The target is a PqqD family protein from Bacteroidota.

Target sequence: MDLDRIYRLKQEVVMHAFGDQVYVIPVRNNLADMTHILGLNMTAARIWKELSIGNTPDQVIRDLAADYEAPSVEIRHEMVRFLNEIKDFFEDDTQSGGIHN

Starting nanobody, numbered sequentially along its chain: EVQLVESGGGLVQAGGFLRLSCELRGSISSSNIVAWFRQAPGKEREFVAGMIGSPLYAEFVKGRFTISRDNAKSTVYLQMSSLKPEDTAIYFCARDTPTYRNGITIYELYWGRGTQVTVSS

Predicted starting complex, target first:
């Protein structure tokens, strides 16, 4: 579980907010694929968005620690647990064969 | 154990209406996801309508169908109006089985056996 890598979504998703939750709904061939849906709280939804636009988990940990005025160790612990739950929706960038600056 | 029984399908003229019902085993609450899918011969199963926090509808519905639920009766409904021949399909009810892990909810959906809707021109 590498915190300094860029991850990519394996497939398109729709994010649907309602109340204090964001639902992540996979889309396949322009049709909603409702076999696996995630419910994320607002902080988890922010993490998801940041990863999806190319920020590494380490970058997100620093931003969250600053924004919440919280110890990076606590944010890192939460990040590792979160990544383990969502890893099936993302792939790491090792298939590209490149090292990014 | 999750079991769903759809009913209310049948033969109806174009422009007509039907109300589909789905009885769910076990209680449901507003936090549960419930949905309707359909499958016409030779086509993939497609989403029709769902209660995912709030009601969501496929674009082809265009205001003709309304999803609702009665949590006291553990029943989900699809009110269908302005029916067209292309709405002919087996309609499946679905509900979630949520798993809660580390502040995330994982919703897996399970379907019933379906009810046939046939719309004649």
């Amino acid at each position: 579980m590498d915190l300094d890598r860029i991850y990519r979504l394996k497939q398109e998703v729709v994010m649907h907010a309602f109340g204090d939750q964001v639902y992540v709904i996979p889309v396949r061939n322009n049709l909603a694929d409702m076999t696996h849906i995630l419910g994320l709280n607002m902080t988890a939804a922010r993490i998801w968005k940041e990863l999806s636009i190319g920020n590494t988990p380490d970058q997100v940990i620093r931003d969250l620690a600053a924004d919440y005025e919280a110890p990076s160790v606590e944010i890192r612990h939460e990040m590792v647990r979160f990544l383990n739950e969502i890893k099936d929706f993302f792939e790491d960038d090792t298939q590209s064969g490149g090292i990014h600056n | 154990e999750v079991q769903l029984v759809e009913s209310g399908g049948g033969l109806v003229q174009a422009g007509g209406f039907l109300r589909l019902s789905c009885e769910l085993r076990g209680s449901i609450s507003s936090s549960n996801i419930v949905a309707w899918f359909r499958q016409a011969p030779g086509k993939e199963r497609e989403f029709v309508a769902g209660m995912i926090g709030s009601p969501l509808y496929a674009e082809f519905v265009k205001g003709r169908f309304t999803i609702s639920r009665d949590n006291a009766k553990s029943t989900v409904y699809l009110q269908m109006s302005s029916l067209k021949p292309e709405d002919t399909a087996i309609y499946f009810c679905a509900r979630d089985t949520p798993t809660y892990r580390n502040g995330i909810t994982i919703y897996e959906l399970y379907w019933g056996r379906g009810t046939q809707v046939t719309v004649s021109s």

None of these binders has been made or assayed, so every structure and binding effect is a prediction.

Problem: In the starting baseline, binder Leu56 touches target His16, while Tyr107 lies against target Tyr23, Ile37 and Leu38. What does Leu56Val + Tyr107Gln do?

Solution: The candidate is predicted to bind much more weakly. Val56 still reaches target His16 and adds Ile25. Gln107 keeps a backbone hydrogen bond with target Ile37 but loses Tyr23 and Leu38. The missing ring is a plausible cause, though neither substitution is isolated.

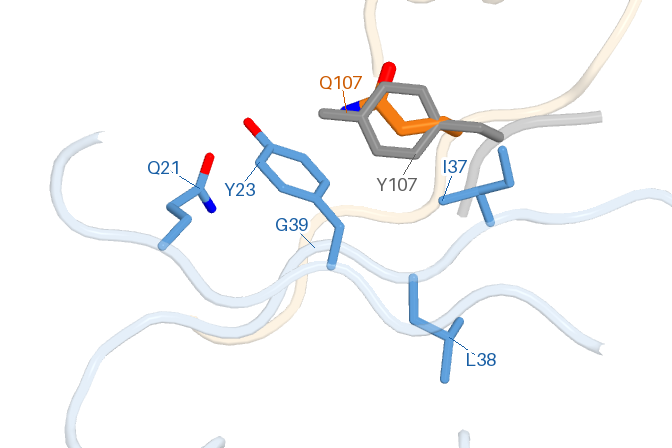
Tyr107Gln near target Tyr23, Ile37 and Leu38, with the old side chain gray, the new one orange and target residues blue. Only one of the repeated predictions is pictured each time, with dashes for its possible hydrogen bonds; some don't hold up in repeat predictions, and the text doesn't count them.

Problem: Binder Ile104, in CDR3, rests against target Leu38, Leu40, Phe82 and Glu85. How does Ile104Val fare?

Solution: It is expected to be a stronger binder and becomes the baseline. Val104 retains target Leu38, Leu40 and Phe82, suggesting that the smaller side chain fits this hydrophobic patch more comfortably.

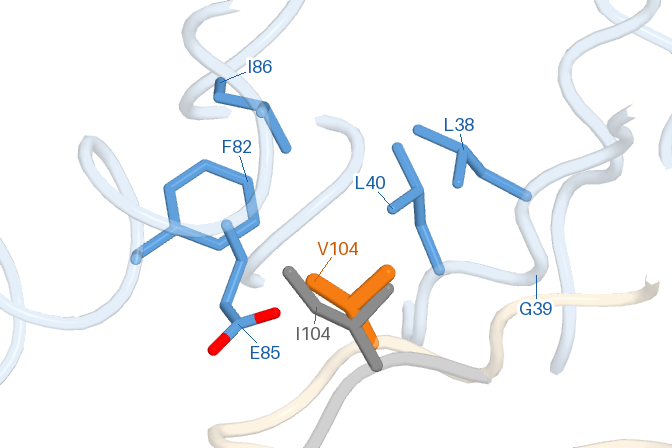
Ile104Val beside target Leu38, Leu40, Phe82 and Glu85.

Problem: Binder Ile106 only grazes target Ile37, Leu38 and Glu85, and Leu109 contacts target Met34. What follows from Ile106Arg + Leu109Tyr?

Solution: Tighter binding is predicted, and both substitutions carry forward. Arg106 lies along target Leu38, hydrogen-bonds to the Glu85 backbone and forms a salt bridge with Asp88. Tyr109 touches target Met34 and Thr35 and hydrogen-bonds to the Met34 backbone. Either may help by combining nonpolar contact with a polar anchor.

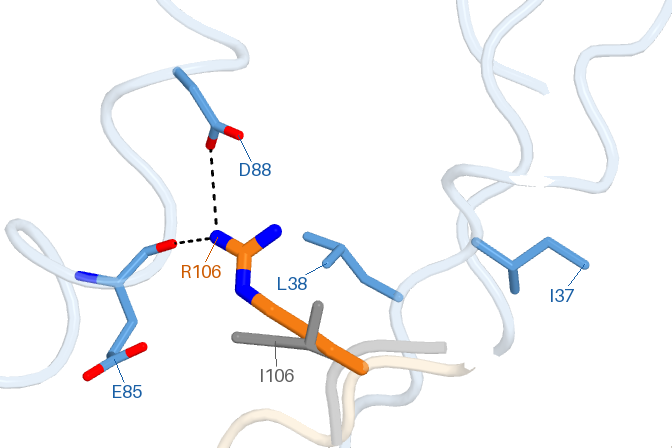
Ile106Arg with target Leu38, Glu85 and Asp88.

Problem: Binder Gly103 lightly brushes target Gly39, Leu40, Asn41, Ala44 and Phe82. What is the effect of Gly103Tyr?

Solution: This candidate is expected to be a weaker binder. Tyr103 hydrogen-bonds to target Glu78 and meets Phe82, but binder Asn102 loses target Arg81 and Glu85. The added bulk probably displaces its neighbor.

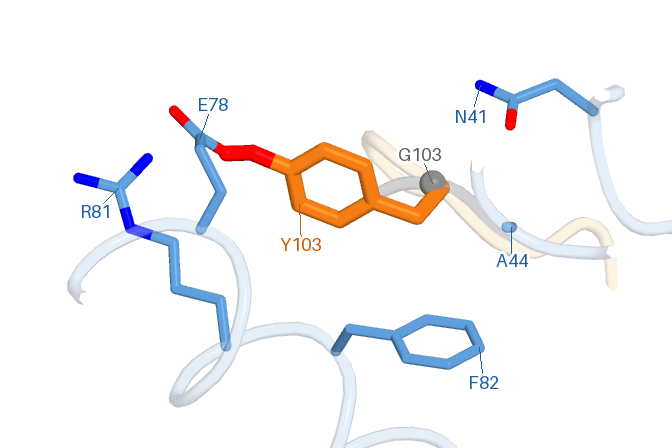
Gly103Tyr near target Glu78, Arg81 and Phe82.

Problem: Binder Asn102 touches target Arg81 and hydrogen-bonds to Glu85, while Tyr109 bonds to the target's Met34 backbone. How does Asn102Asp + Tyr109Leu compare with the baseline?

Solution: It is predicted to bind more weakly. Asp102 puts a negative charge beside target Glu85, and Leu109 gives up the hydrogen bond, only skimming target Met34 and Thr35. The cost could come from either change.

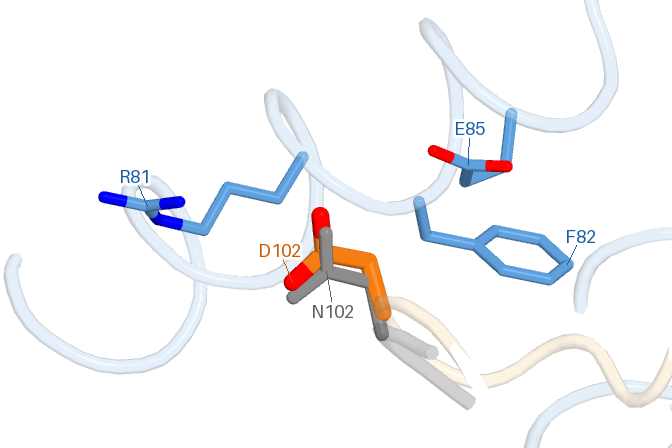
Asn102Asp beside target Arg81 and Glu85.

Problem: Binder Asn102 hydrogen-bonds to target Glu85. Tyr107 does so to target Gln21, while covering Tyr23, Ile37, Leu38 and Gly39. What happens with Asn102Ile + Tyr107Phe?

Solution: A much weaker binder is expected. The complex cannot be modelled reliably, so no new contacts explain the result. Both substitutions remove hydrogen-bonding groups, which may matter.

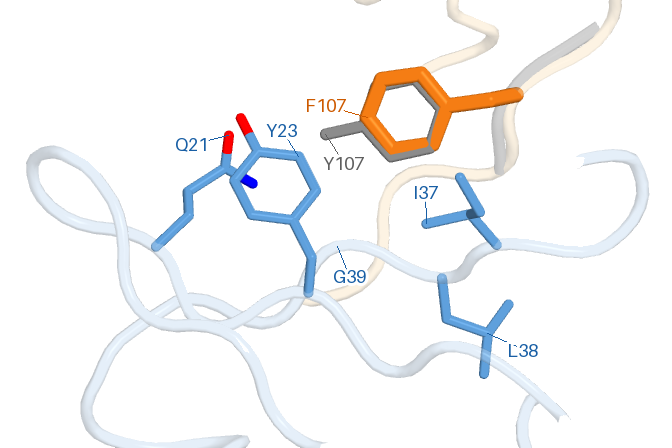
Tyr107Phe with target Gln21, Tyr23 and Ile37.

Problem: Binder Gly53, in CDR2, scarcely reaches target Phe18, and Thr105 pairs its backbone with target Gly39. What comes of Gly53Val + Thr105Tyr?

Solution: The candidate is predicted to bind far more weakly. Val53 meets target Phe18, and Tyr105 keeps the pairing and adds target Gln21. However, binder Ile52 loses target His16 and Phe18, so a side chain at 53 may push CDR2 out of place.

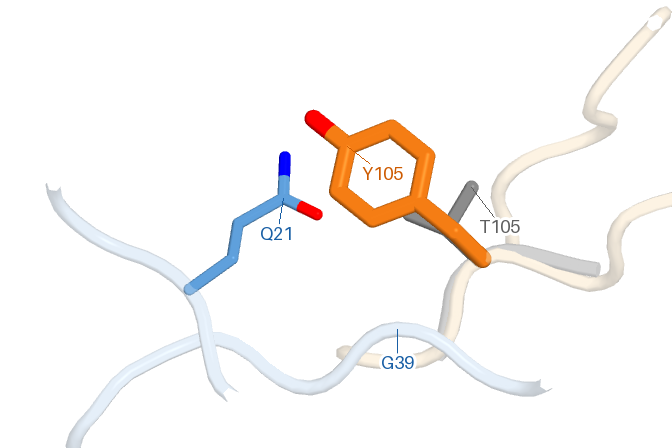
Thr105Tyr near target Gln21 and Gly39.

Problem: Binder Arg101 and Arg106 form salt bridges with target Glu85 and Asp88, respectively. How does Arg101Tyr + Arg106Val fare?

Solution: Weaker binding is predicted. Tyr101 still touches target Glu85 and Val106 target Leu38, but the salt bridges vanish, as does binder Asn102's hydrogen bond. This acidic stretch appears to prefer positive partners.

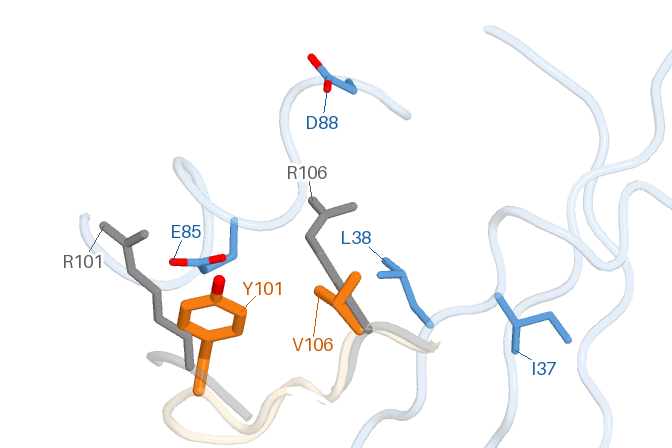
Arg101Tyr + Arg106Val with target Leu38, Glu85 and Asp88.

Problem: Binder Ile52 hydrogen-bonds through its backbone to target His16 and touches Phe18, Tyr23 and Met34. Tyr107 spans target Gln21, Tyr23 and Ile37 through Gly39. What does Ile52Leu + Tyr107Leu do?

Solution: The result is expected to be a much weaker binder. Leu52 loses only target Met34, whereas Leu107 retains only target Ile37. That points toward position 107, without proving it.

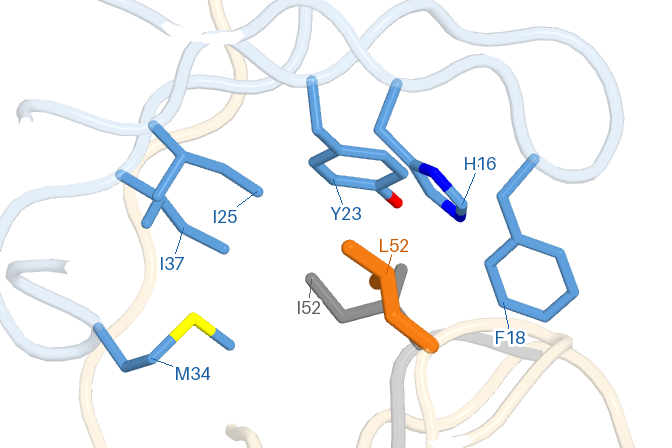
Ile52Leu among target His16, Phe18, Tyr23 and Met34.

Problem: Binder Asn102 sits against target Arg81 and hydrogen-bonds to Glu85. What is the effect of Asn102Ser alone?

Solution: It is predicted to bind more weakly. Ser102 keeps target Arg81 but loses Glu85, probably because it is too short. New hydrogen bonds from binder Gly103 and Thr105 to target Asn41 and Gln21 apparently do not compensate.

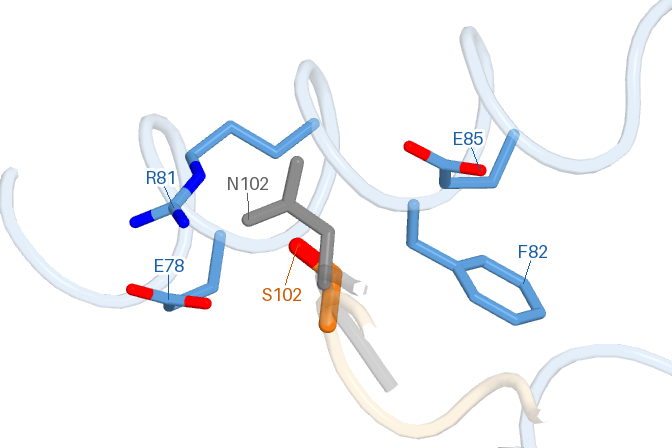
Asn102Ser near target Arg81 and Glu85.

Problem: Binder Thr97 and Glu108, both in CDR3, make no lasting contact with the target. What follows from Thr97Asn + Glu108Asp?

Solution: This candidate is predicted to bind more tightly and becomes the baseline. Neither new residue steadily touches the target, and binder Ile52 loses target Phe18. The contacts do not explain the gain, although an effect on loop shape is possible.

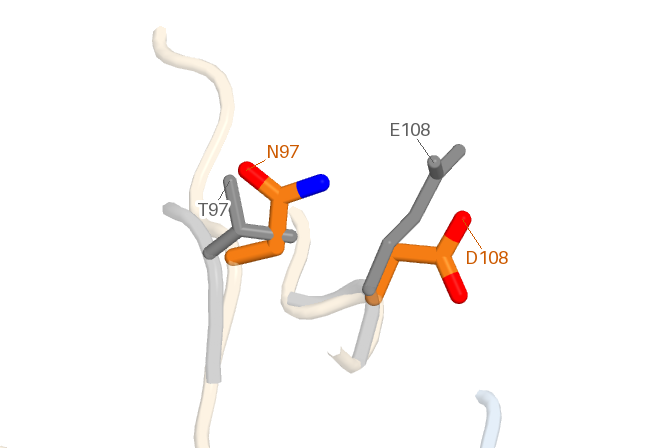
Thr97Asn + Glu108Asp, with no target residue close enough to draw.

Problem: Binder Leu56 leans on target Met34, and Gly103 grazes target Gly39, Leu40, Ala44 and Phe82. How does Leu56Thr + Gly103Met compare?

Solution: A weaker binder is expected. Thr56 makes no steady contact. Met103 reaches target Thr43, Ala44 and Phe82 and pairs backbones with Asn41, but binder Asn102 loses target Arg81 and Glu85. As with tyrosine, bulk at 103 may cost more than it adds.

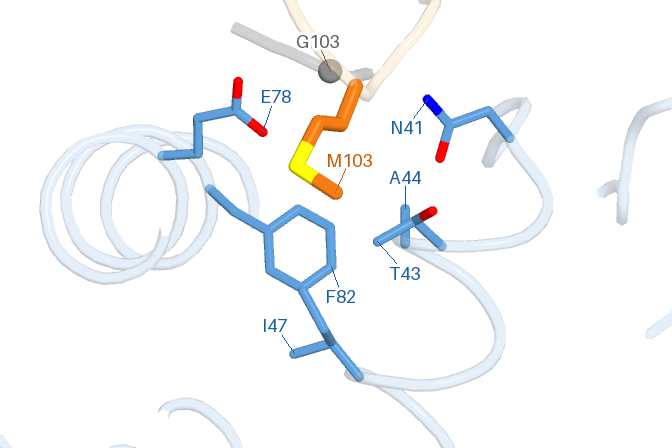
Gly103Met beside target Asn41, Thr43, Ala44 and Phe82.

Problem: Binder Tyr107 engages target Gln21, Tyr23, Ile37 and Leu38, and Tyr109 bonds to the target's Met34 backbone. What happens with Tyr107Asn + Tyr109Asn?

Solution: Binding is predicted to be far weaker. Both asparagines merely brush the target loop around Met34 and Thr35, and binder Arg106 loses its salt bridge, which in this baseline is to target Glu85. Short amides seem unable to replace the rings' reach and surface.

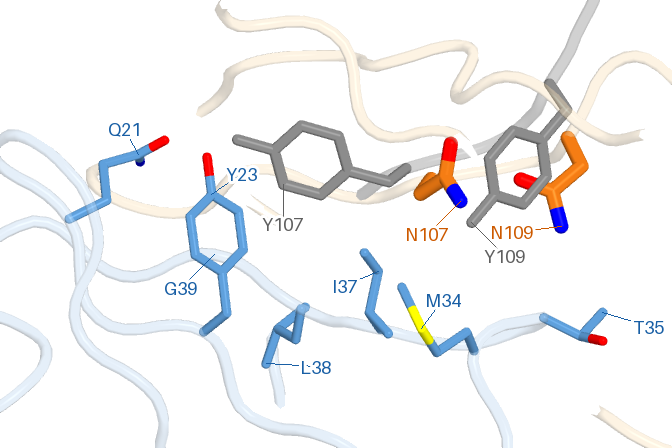
Tyr107Asn + Tyr109Asn near target Tyr23, Met34, Thr35 and Ile37.

Problem: Binder Ser30, in CDR1, hardly meets target Phe18, while Asn102 touches target Arg81 and hydrogen-bonds to Glu85. What comes of Ser30Val + Asn102Asp?

Solution: Predicted binding is about unchanged, and the baseline stays. Val30 settles against target Phe18. Asp102 forms a salt bridge with target Arg81 but sits near the like-charged Glu85, so gains and losses may cancel.

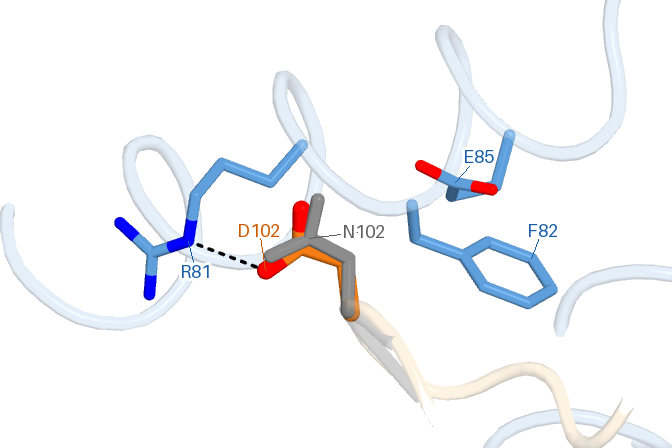
Asn102Asp with target Arg81, Phe82 and Glu85.

Problem: Binder Arg101 and Arg106 both form salt bridges with target Glu85. How does Arg101Gly + Arg106Ile fare?

Solution: It is expected to be a much weaker binder. Ile106 retains target Leu38, but Gly101 scarcely reaches target Glu85, and binder Asn102 loses its bond there. Lost charge pairing is again a likely cause, perhaps compounded by glycine's flexibility.

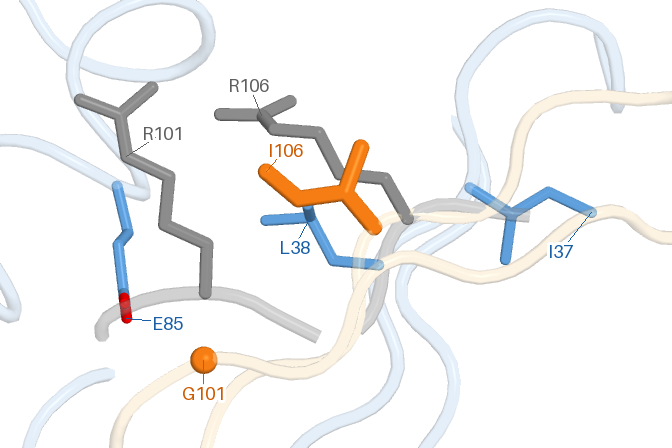
Arg101Gly + Arg106Ile beside target Leu38 and Glu85.

Problem: Binder Ile52 contacts target His16, Tyr23 and Met34, with its backbone bonded to His16. What does Ile52Ala do?

Solution: The candidate is predicted to bind much more weakly. Ala52 keeps no steady contact, even through its backbone. The larger hydrophobic side chain probably holds this part of CDR2 against the target.

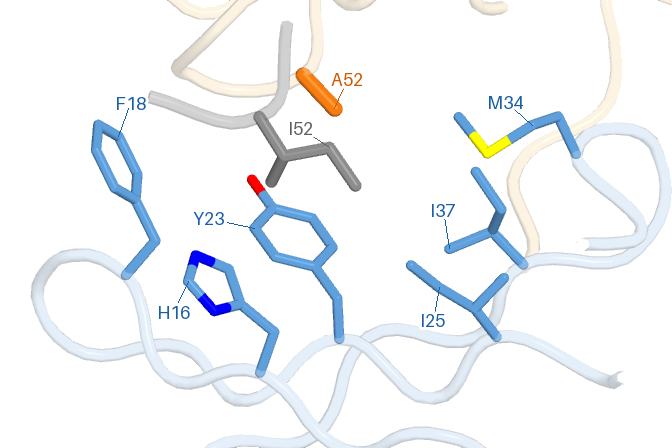
Ile52Ala among target His16, Tyr23 and Met34.

Problem: Binder Tyr107 hydrogen-bonds to target Gln21, covers Tyr23 and Leu38, and pairs backbones with Ile37. What is the effect of Tyr107Val?

Solution: Weaker binding is predicted. Val107 holds only target Ile37, backbone bond included, and binder Arg106 loses its salt bridge. Backbone pairing seems unable to make up for the ring and its hydroxyl.

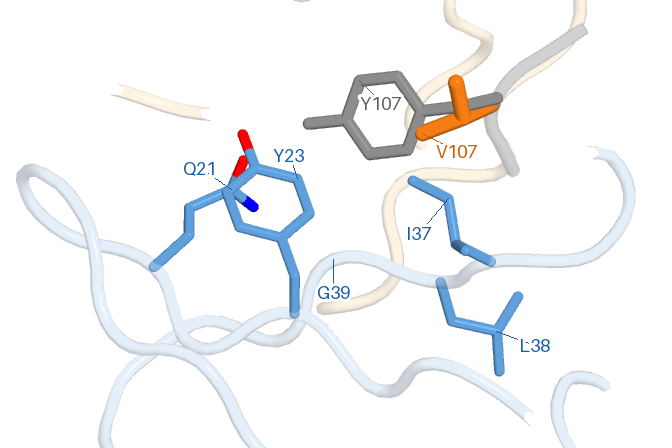
Tyr107Val near target Gln21, Tyr23, Ile37 and Leu38.

The best design carries Thr97Asn + Ile104Val + Ile106Arg + Glu108Asp + Leu109Tyr. It is predicted to bind much more tightly than the starting nanobody, with a confidently modelled interface.

Final sequence: EVQLVESGGGLVQAGGFLRLSCELRGSISSSNIVAWFRQAPGKEREFVAGMIGSPLYAEFVKGRFTISRDNAKSTVYLQMSSLKPEDTAIYFCARDNPTYRNGVTRYDYYWGRGTQVTVSS

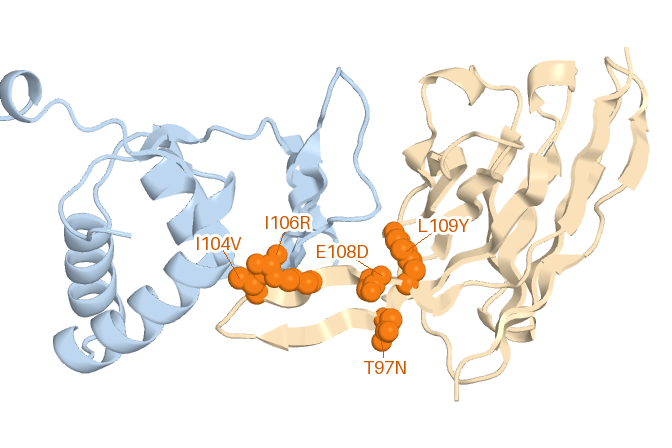
The final complex, with the target pale blue, the binder pale orange and side chains that differ from the start as orange spheres.

The predictions favor a CDR3 whose backbone pairs with target Gly39 and Ile37 through binder positions 105 and 107. Around that pairing, they favor valine at 104 for target Leu38, Leu40 and Phe82, and tyrosine at 107 for target Gln21 and Tyr23. In CDR2, they favor isoleucine at 52 against target His16, Tyr23 and Met34.

Near target Glu85, the preferred binder residues are asparagine at 102 and arginine at 101 and 106, while tyrosine at 109 reaches the target's Met34 backbone. Support for the arginines, Tyr109 and the noncontacting Asn97 and Asp108 comes only from paired substitutions.

The predictions argue against shrinking binder residue 52 or 107, removing both arginines, or adding bulk at Gly103 and possibly Gly53, where new contacts come with the loss of a neighbor's.